Side-chain swaps in an antibody Fv against a putative pterin-4-alpha-carbinolamine dehydratase

The target, a putative bacterial pterin-4-alpha-carbinolamine dehydratase: MANKLSNDEIQAGLRALPGWSLVEGRIEKVFSFGTYADGVAFAVKVAMAAEKADHHPDSLEILWGKVKVAYVTHSAGGVTKLDLEQAAKVDTLA

The starting antibody Fv: VH: EVQLVQSGAEVKKPGSSVKVSCKASGYTSTKYRASWVRQAPGQGLEWMGEIITWLDLTSYAQKFQGRVTITADESTSTAYMELSSLRSEDTAVYYCAREDLSSEPDLTYWGQGTLVTVSS VL: NFMLTQPHSVSESPGKTVTISCTRSSGSIGSNDVQWYQQRPGSAPTTVIYRNNERPSGVPDRFSGSIDSSSNSASLTISGLKTEDEADYYCQSRDGSRRSAVFGGGTKLTVL

Structure prediction before any mutation:
Amino acid sequence: MANKLSNDEIQAGLRALPGWSLVEGRIEKVFSFGTYADGVAFAVKVAMAAEKADHHPDSLEILWGKVKVAYVTHSAGGVTKLDLEQAAKVDTLA
Amino acid sequence: EVQLVQSGAEVKKPGSSVKVSCKASGYTSTKYRASWVRQAPGQGLEWMGEIITWLDLTSYAQKFQGRVTITADESTSTAYMELSSLRSEDTAVYYCAREDLSSEPDLTYWGQGTLVTVSS
Amino acid sequence: NFMLTQPHSVSESPGKTVTISCTRSSGSIGSNDVQWYQQRPGSAPTTVIYRNNERPSGVPDRFSGSIDSSSNSASLTISGLKTEDEADYYCQSRDGSRRSAVFGGGTKLTVL
Repeated sequence: MANKLSNDEIQAGLRALPGWSLVEGRIEKVFSFGTYADGVAFAVKVAMAAEKADHHPDSLEILWGKVKVAYVTHSAGGVTKLDLEQAAKVDTLA
Repeated sequence: EVQLVQSGAEVKKPGSSVKVSCKASGYTSTKYRASWVRQAPGQGLEWMGEIITWLDLTSYAQKFQGRVTITADESTSTAYMELSSLRSEDTAVYYCAREDLSSEPDLTYWGQGTLVTVSS
Repeated sequence: NFMLTQPHSVSESPGKTVTISCTRSSGSIGSNDVQWYQQRPGSAPTTVIYRNNERPSGVPDRFSGSIDSSSNSASLTISGLKTEDEADYYCQSRDGSRRSAVFGGGTKLTVL
């Protein structure tokens, strides 16, 4: 079971994850795409990676030309190392 | 204030491997990026890869994918770079570099360099 | 991935000002912060600018950094040139999507 990180620990991790930020207790990033279809394809990749990792985004939103991904570990009451690790994996899918 | 001390120079034969160490002293942060950068004689700086130590995340330059392994031991504040299947063109000075992600991101401290000579 | 292109060499007289450019081949120069390293002959690199325009403690204020989005480049400016500034200078930025660093090819600064 992953432990809740302190605010300082989260910020240190986010410095290694460009474009990810702490918003209302979750880490989030918006990914931009030239077409809606490319965004949908990316979102499917994120969903499949989440299934493989058995750790899912708190939200995965397909918008017009954008996909927003958010992580938090509800069982820990906050952001954990697992959330940061999954955010890093999501970056490799874009 | 932060000092990075690398292991000594090595002479290697083609086809062998080398493992270079980089120990931080006077510094105890566990939230750091450790990077490896090499410089062939008369050439520029070439990024090889890095590890985000407390997340155990590695990233390697495509050129070295499959030949380089970067690790870290938090208990000794030491990072390692191992390069396999050495060739003469791998002759270079290998630098470690460290960045404290918790206090001064993007500010990089450099080790003294380790000369690796690959001779047939 | 992208490349950072620097002039091979620049030269200028003591007391004068030199600017070394660093042009990004694809993607915006503003996407990721730019660092500048100084490497004197026989020595390891040292940081002279980080986060585009910040100086580490001990780096004189005659070193400055800037970003120009219209030319998609970063610049290192050294005013009041001194003979000890003669060195190789490298820019560096990151490819955030690949968690990788990219170095420019380096610029040899000669102070005549």

The site is mostly helical. One stretch of the target presents Glu9, Ala12, Gly13, Arg15 and Ala16, then runs into a loop at Leu17 and Pro18. Another presents Lys81, Leu84, Glu85, Ala88, Asp91 and Thr92, and a strand contributes Lys29. Antibody residues are marked VH or VL, and numbering runs sequentially along each chain rather than following an antibody scheme.

All structures and binding outcomes here are computed predictions, and none comes from an experiment. Each design makes one swap in the parent, meaning the best sequence so far. The first parent is the starting Fv, which cannot be placed on the target with any certainty.

1. VH K31Y, in CDR-H1, is predicted to be helpful. The Fv now takes up a defined position, with VH Tyr31 hydrogen-bonding to target Glu9 and lying against both Glu9 and Ala12. Lysine might seem the natural partner for a glutamate, but tyrosine probably suits this spot because its ring can cover the small alanine while it still offers a polar group. This design becomes the parent.

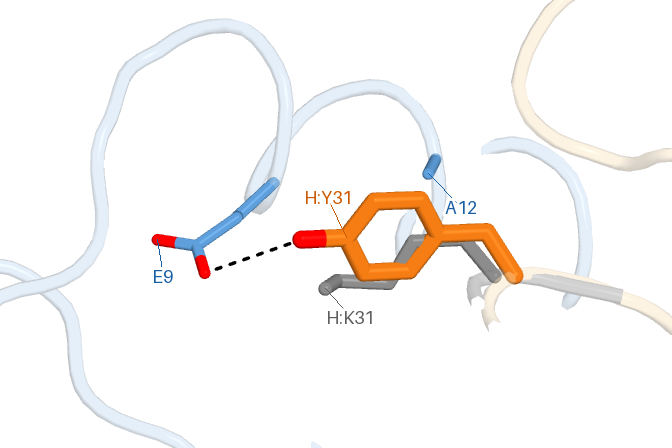
VH K31Y beside target Glu9 and Ala12, with the old side chain in gray, the new one in orange and target residues in blue. Throughout, dashed lines are the polar contacts of just the one model drawn; a bond that most other predictions lack is treated as absent in the text.

2. VH W54K, in CDR-H2, brings a large predicted loss. In the parent, VH Trp54 rests against target Ala12, Gly13 and Lys81, with a backbone hydrogen bond to Lys81. With lysine, the Fv has no reliable placement. Alanine and glycine offer a charged group little to pair with, and target Lys81 may repel it. The parent is kept.

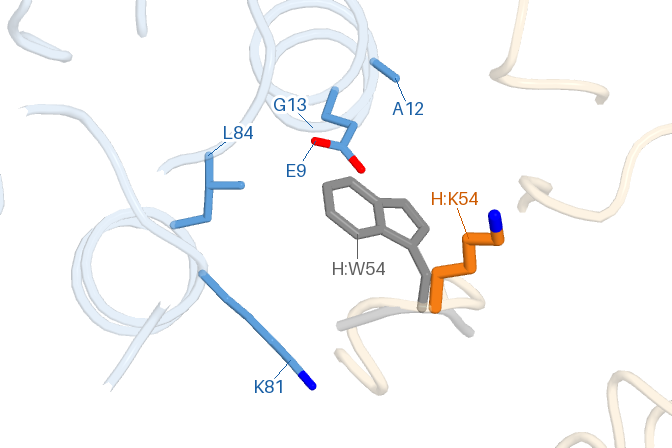
VH W54K with target Glu9, Ala12, Gly13, Lys81 and Leu84.

3. VH W54Q is computed to be strongly unfavorable. The complex becomes uncertain, so nothing can be seen to replace the tryptophan's contacts with target Ala12, Gly13 and Lys81. Glutamine is neutral, which suggests that charge alone does not explain the lysine result and that the loss of nonpolar surface matters. The swap is dropped.

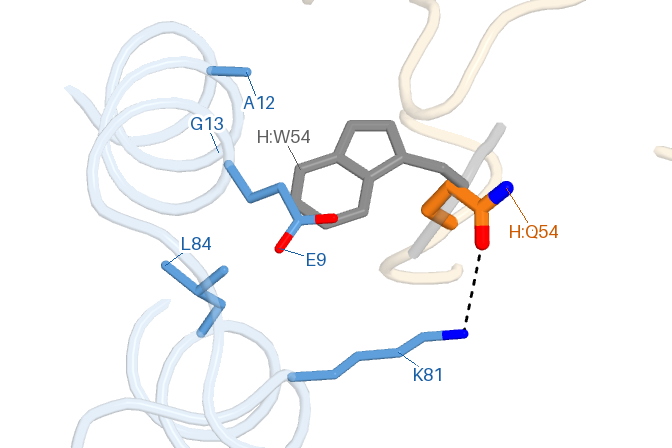
VH W54Q near target Glu9, Ala12, Gly13, Lys81 and Leu84.

4. VH W54Y underperforms in silico by a wide margin. Tyrosine keeps an aromatic ring where tryptophan covers target Ala12 and Gly13, yet no dependable binding arrangement emerges. A ring is evidently not enough, and the hydroxyl may be poorly accommodated on this nonpolar patch. The parent stands.

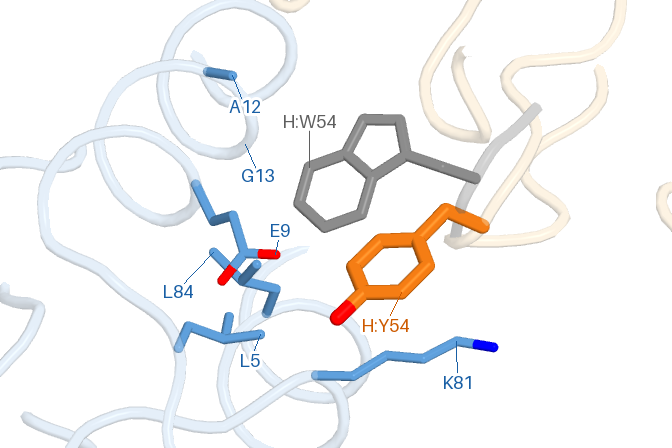
VH W54Y amid target Leu5, Glu9, Ala12, Gly13, Lys81 and Leu84.

5. With VL G96L, in CDR-L3, the modelled interface improves. VL Gly96 only grazes target Asp91, whereas leucine reaches target Pro18. A proline ring is a good nonpolar partner for an aliphatic side chain, and this contact appears to outweigh one lost elsewhere, between VH Pro105 and target Arg15. The swap is carried forward alongside VH K31Y.

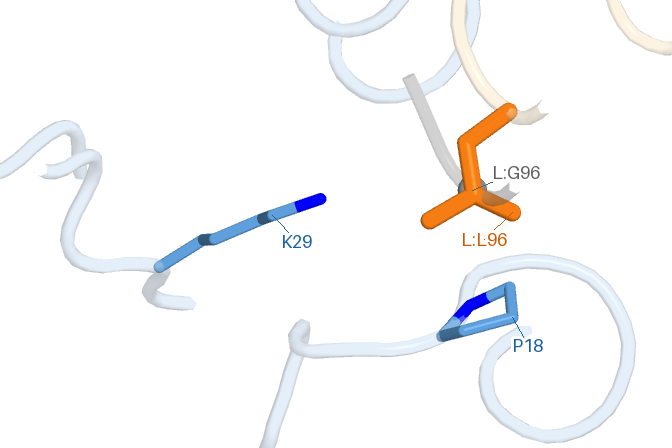
VL G96L with target Pro18 and Lys29.

6. VH L101I, in CDR-H3, is predicted to be very harmful. VH Leu101 lies along target Arg15 and makes a backbone hydrogen bond to it, but the isoleucine version cannot be positioned reliably. The two residues are the same size and differ in where they branch. Isoleucine branches next to the backbone, which may disturb the local fit and that hydrogen bond. Leucine stays.

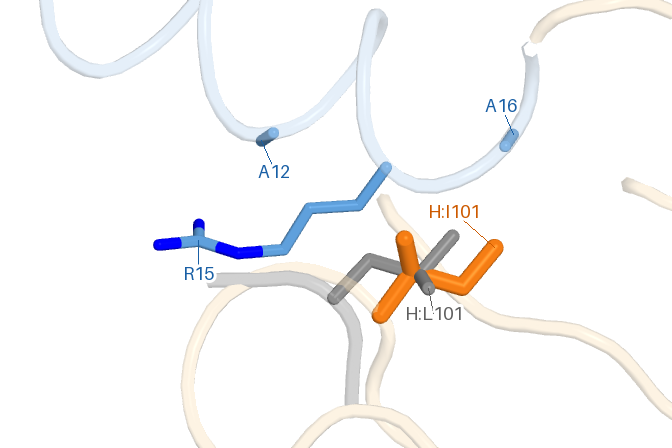
VH L101I beside target Ala12, Arg15 and Ala16.

7. VH L55W, in CDR-H2, gives a large predicted loss. The parent's VH Leu55 sits against target Lys81 and Leu84, where it can meet a lysine's hydrocarbon stem and another leucine. Tryptophan leaves the Fv's placement in doubt. It is also hydrophobic, so its bulk or shape is the likelier problem, and the parent is unchanged.

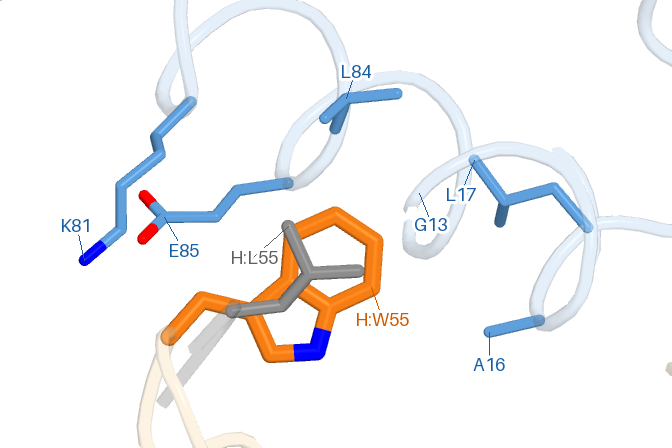
VH L55W among target Gly13, Ala16, Leu17, Lys81, Leu84 and Glu85.

8. VL N32L, in CDR-L1, is computed to be favorable. VL Asn32 has no consistent contact with the target, while leucine settles against target Pro18, the residue that VL Leu96 reaches in design 5. The benefit plausibly comes from covering more of the proline with nonpolar surface, at a position that had no steady contact to give up. This design is the new parent.

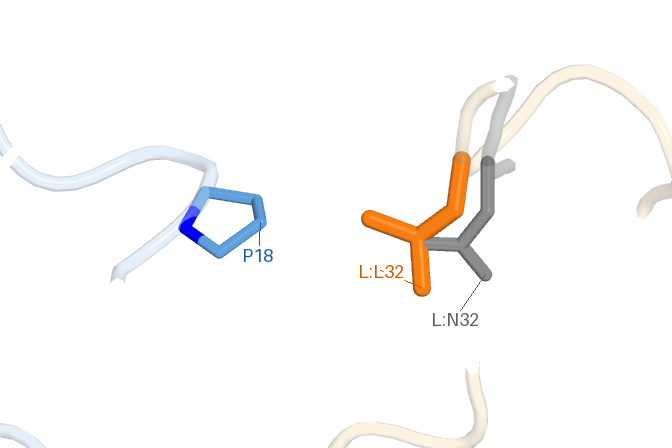
VL N32L next to target Pro18.

9. With VH L101Y, the modelled interface deteriorates sharply. In this parent, VH Leu101 touches target Ala12 as well as Arg15 and keeps its backbone hydrogen bond to Arg15. Tyrosine yields no well-defined complex. Its long, rigid ring may not fit where leucine lies close to the helix, so the swap is set aside.

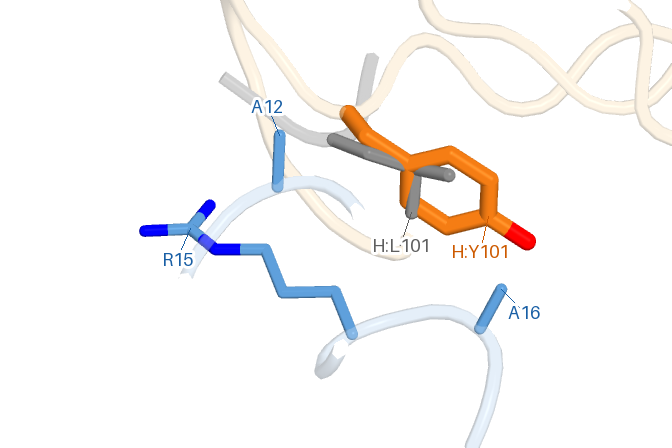
VH L101Y with target Ala12, Arg15 and Ala16.

10. VH L55W, now in the parent carrying VL Leu32, again underperforms heavily in silico. This time the contacts can be read: tryptophan keeps the leucine's partners, target Lys81 and Leu84, and adds Leu17 and Glu85. Meanwhile VH Trp54 leaves target Ala12 and Gly13 for Leu5 and Leu84, and VH Leu101 loses target Ala12. The bulkier residue seems to win its own contacts by pulling other side chains away from the Ala12 helix, which is why a swap has to be judged across the whole interface. VH Leu55 is retained.

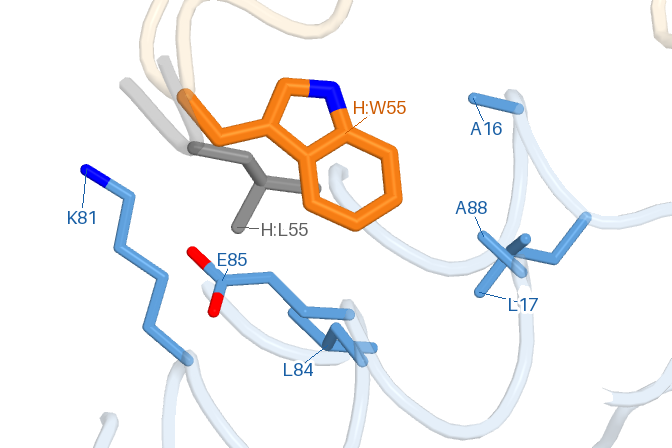
VH L55W among target Ala16, Leu17, Lys81, Leu84, Glu85 and Ala88.

11. VH W54I outperforms the parent in silico. Tryptophan covers target Ala12 and Gly13 and has a backbone hydrogen bond to Lys81, and of these isoleucine keeps only Gly13. Elsewhere, VH Ile52 and VH Leu101 both gain target Ala16, while VH Leu55 loses target Lys81 and VL Arg99 loses target Ala88. This mixed exchange does not clearly explain the result. One reading is that a compact hydrophobic residue lets the loops settle around target Ala16 without bringing in the polar tip of lysine, glutamine or tyrosine. The swap joins the parent.

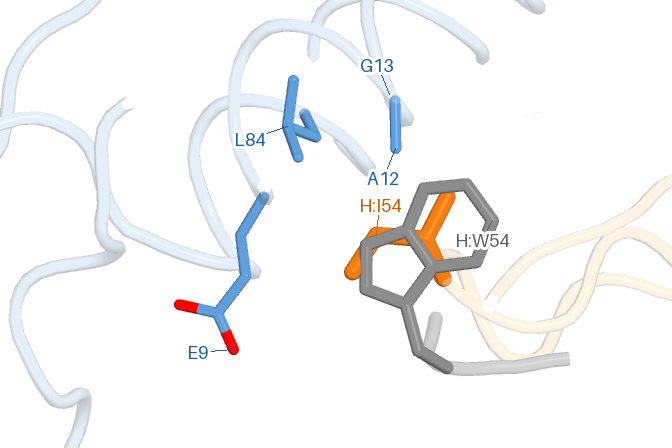
VH W54I beside target Glu9, Ala12, Gly13 and Leu84.

12. VH L101S is computed to be highly unfavorable. VH Leu101 now spans target Ala12, Arg15 and Ala16, and with serine the Fv has no settled position. Serine could in principle keep the backbone hydrogen bond to target Arg15, so the result suggests that the leucine side chain is needed as well. The parent is kept.

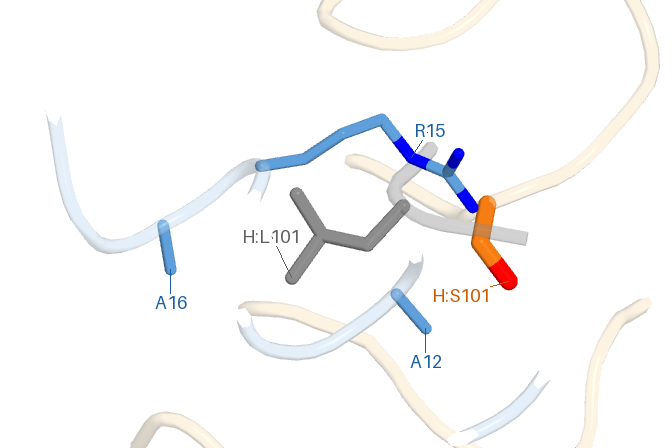
VH L101S near target Ala12, Arg15 and Ala16.

13. VH I54K is predicted to be severely harmful. The parent's isoleucine lies over target Gly13, while the lysine version gives no trustworthy complex. Glycine leaves the helix surface open to close approach, and a charged group there would probably shed water with little in return. This agrees with design 2, and isoleucine stays.

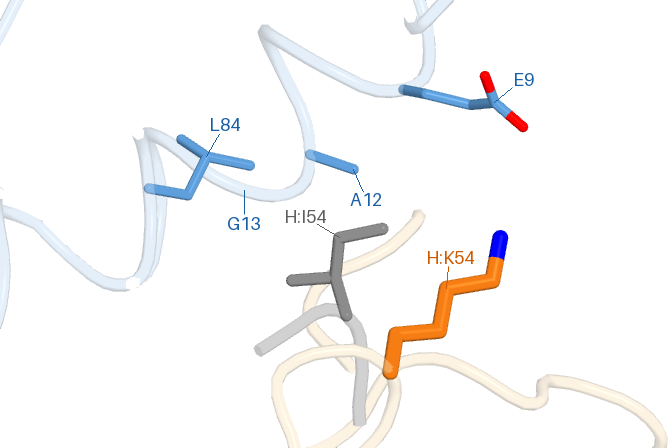
VH I54K with target Glu9, Ala12, Gly13 and Leu84.

14. VL L96G, which restores the starting residue, produces a large predicted loss. VL Leu96 contacts target Pro18 and Asp91 in this parent, and without its side chain the placement of the whole Fv becomes uncertain. Glycine was compatible with a defined complex in design 1, so the interface may have come to rely more on this leucine as other positions changed. VL Leu96 remains.

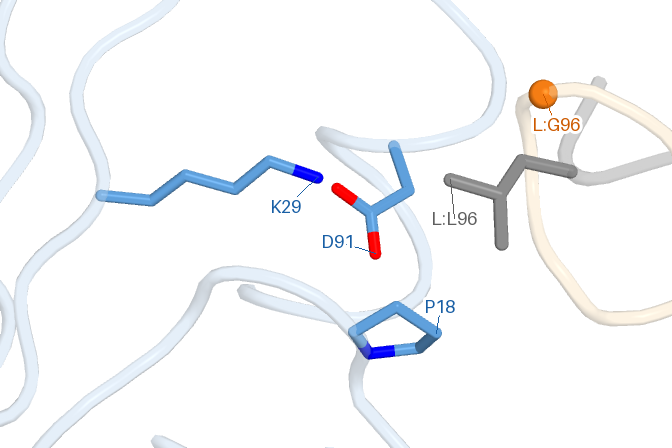
VL L96G, laid onto the parent's pose, with target Pro18, Lys29 and Asp91.

15. VH D56G, in CDR-H2, is predicted to be harmless, leaving the design about level with the parent. VH Asp56 lies against target Lys81 and forms a salt bridge with it, whereas glycine only brushes that lysine. The bridge apparently adds little, as is common for surface charge pairs that compete with water. With no predicted gain, the swap is not adopted.

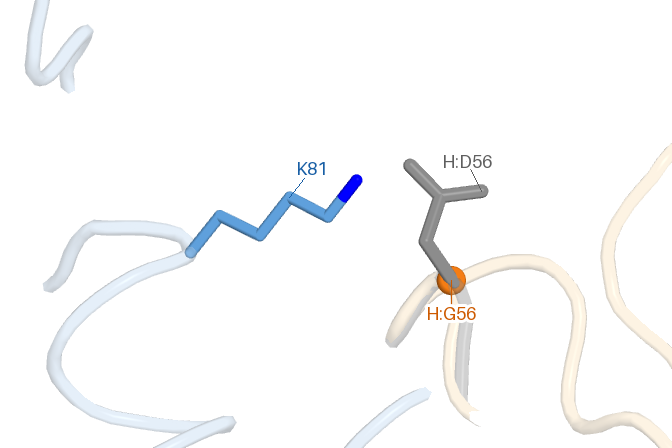
VH D56G next to target Lys81.

16. With VH S103G, in CDR-H3, the modelled interface deteriorates. Serine makes only marginal contact with target Arg15, and glycine gains a backbone hydrogen bond to it, so the contacts do not account for the outcome. Extra loop flexibility is one possible cost. The parent keeps its serine.

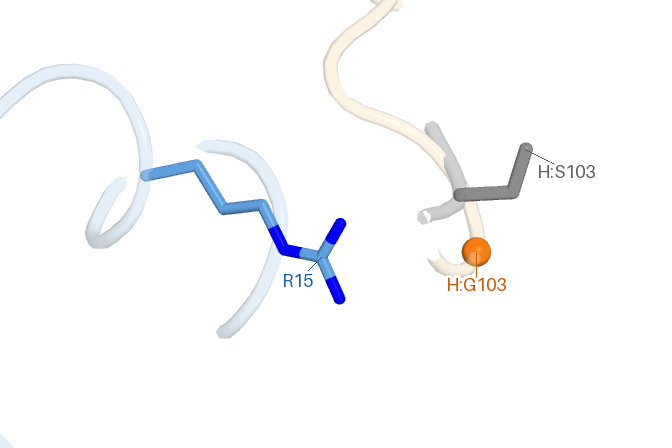
VH S103G beside target Arg15.

17. VH I54Y is computed to be strongly unfavorable. Isoleucine's contact with target Gly13 gives way to a complex too uncertain to interpret. Tyrosine fares poorly whether it replaces the larger tryptophan or the smaller isoleucine, which points to its hydroxyl or its shape more than its size. The parent is unchanged.

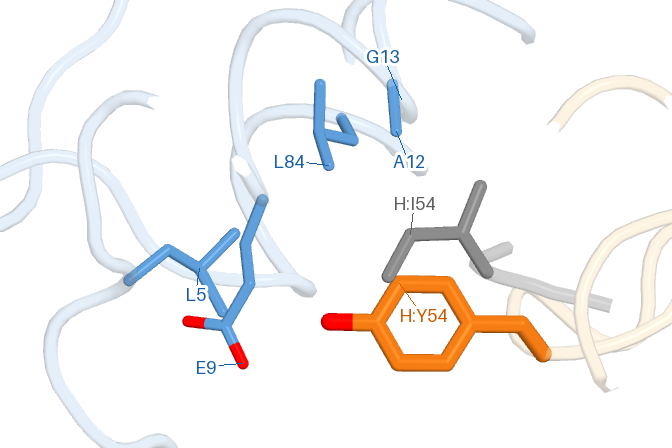
VH I54Y amid target Leu5, Glu9, Ala12, Gly13 and Leu84.

The best sequence overall is design 11, which carries VH K31Y/W54I and VL N32L/G96L. It far outperforms the starting Fv in silico, and its interface is predicted with confidence.

Its sequence: VH: EVQLVQSGAEVKKPGSSVKVSCKASGYTSTYYRASWVRQAPGQGLEWMGEIITILDLTSYAQKFQGRVTITADESTSTAYMELSSLRSEDTAVYYCAREDLSSEPDLTYWGQGTLVTVSS VL: NFMLTQPHSVSESPGKTVTISCTRSSGSIGSLDVQWYQQRPGSAPTTVIYRNNERPSGVPDRFSGSIDSSSNSASLTISGLKTEDEADYYCQSRDLSRRSAVFGGGTKLTVL

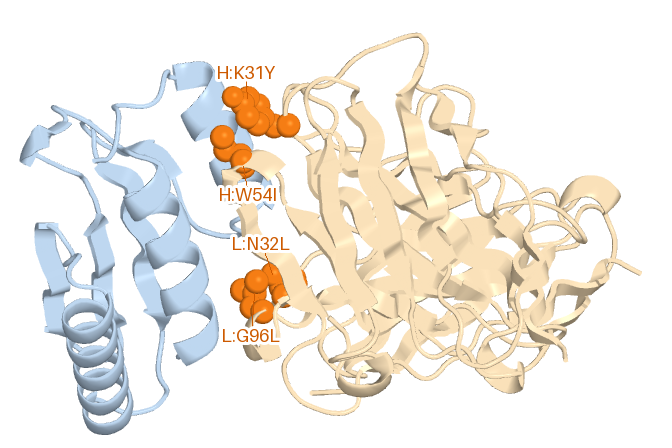
The whole final complex, with the target in pale blue, the Fv in pale orange and the side chains that differ from the start as orange spheres.

Against this target, the predictions favor well-fitted nonpolar side chains on two patches. The first is the helix face from target Glu9 to Ala16. Here they favor a tyrosine at VH 31, which combines packing with a hydrogen bond to target Glu9, and a hydrophobic residue at VH 54 over target Gly13, with isoleucine ahead of tryptophan. At VH 101 they favor leucine specifically, which covers target Ala12, Arg15 and Ala16 and, like VH Ser102, makes a backbone hydrogen bond to Arg15. The second patch is target Pro18, best served by leucines at VL 32 and VL 96, the latter also reaching target Asp91.

Around these patches, VH Leu55 suits target Leu84, while the salt bridge from VH Asp56 to target Lys81 appears dispensable. VH Ile52 meets target Ala16 and VL Arg99 meets target Thr92, but no swap tests their importance.

The predictions argue against lysine, glutamine or tyrosine at VH 54, tryptophan at VH 55, isoleucine, tyrosine or serine at VH 101, and glycine at VH 103 or VL 96. Overall, they favor medium-sized aliphatic side chains that match the target's surface and leave room for their neighbors to fit.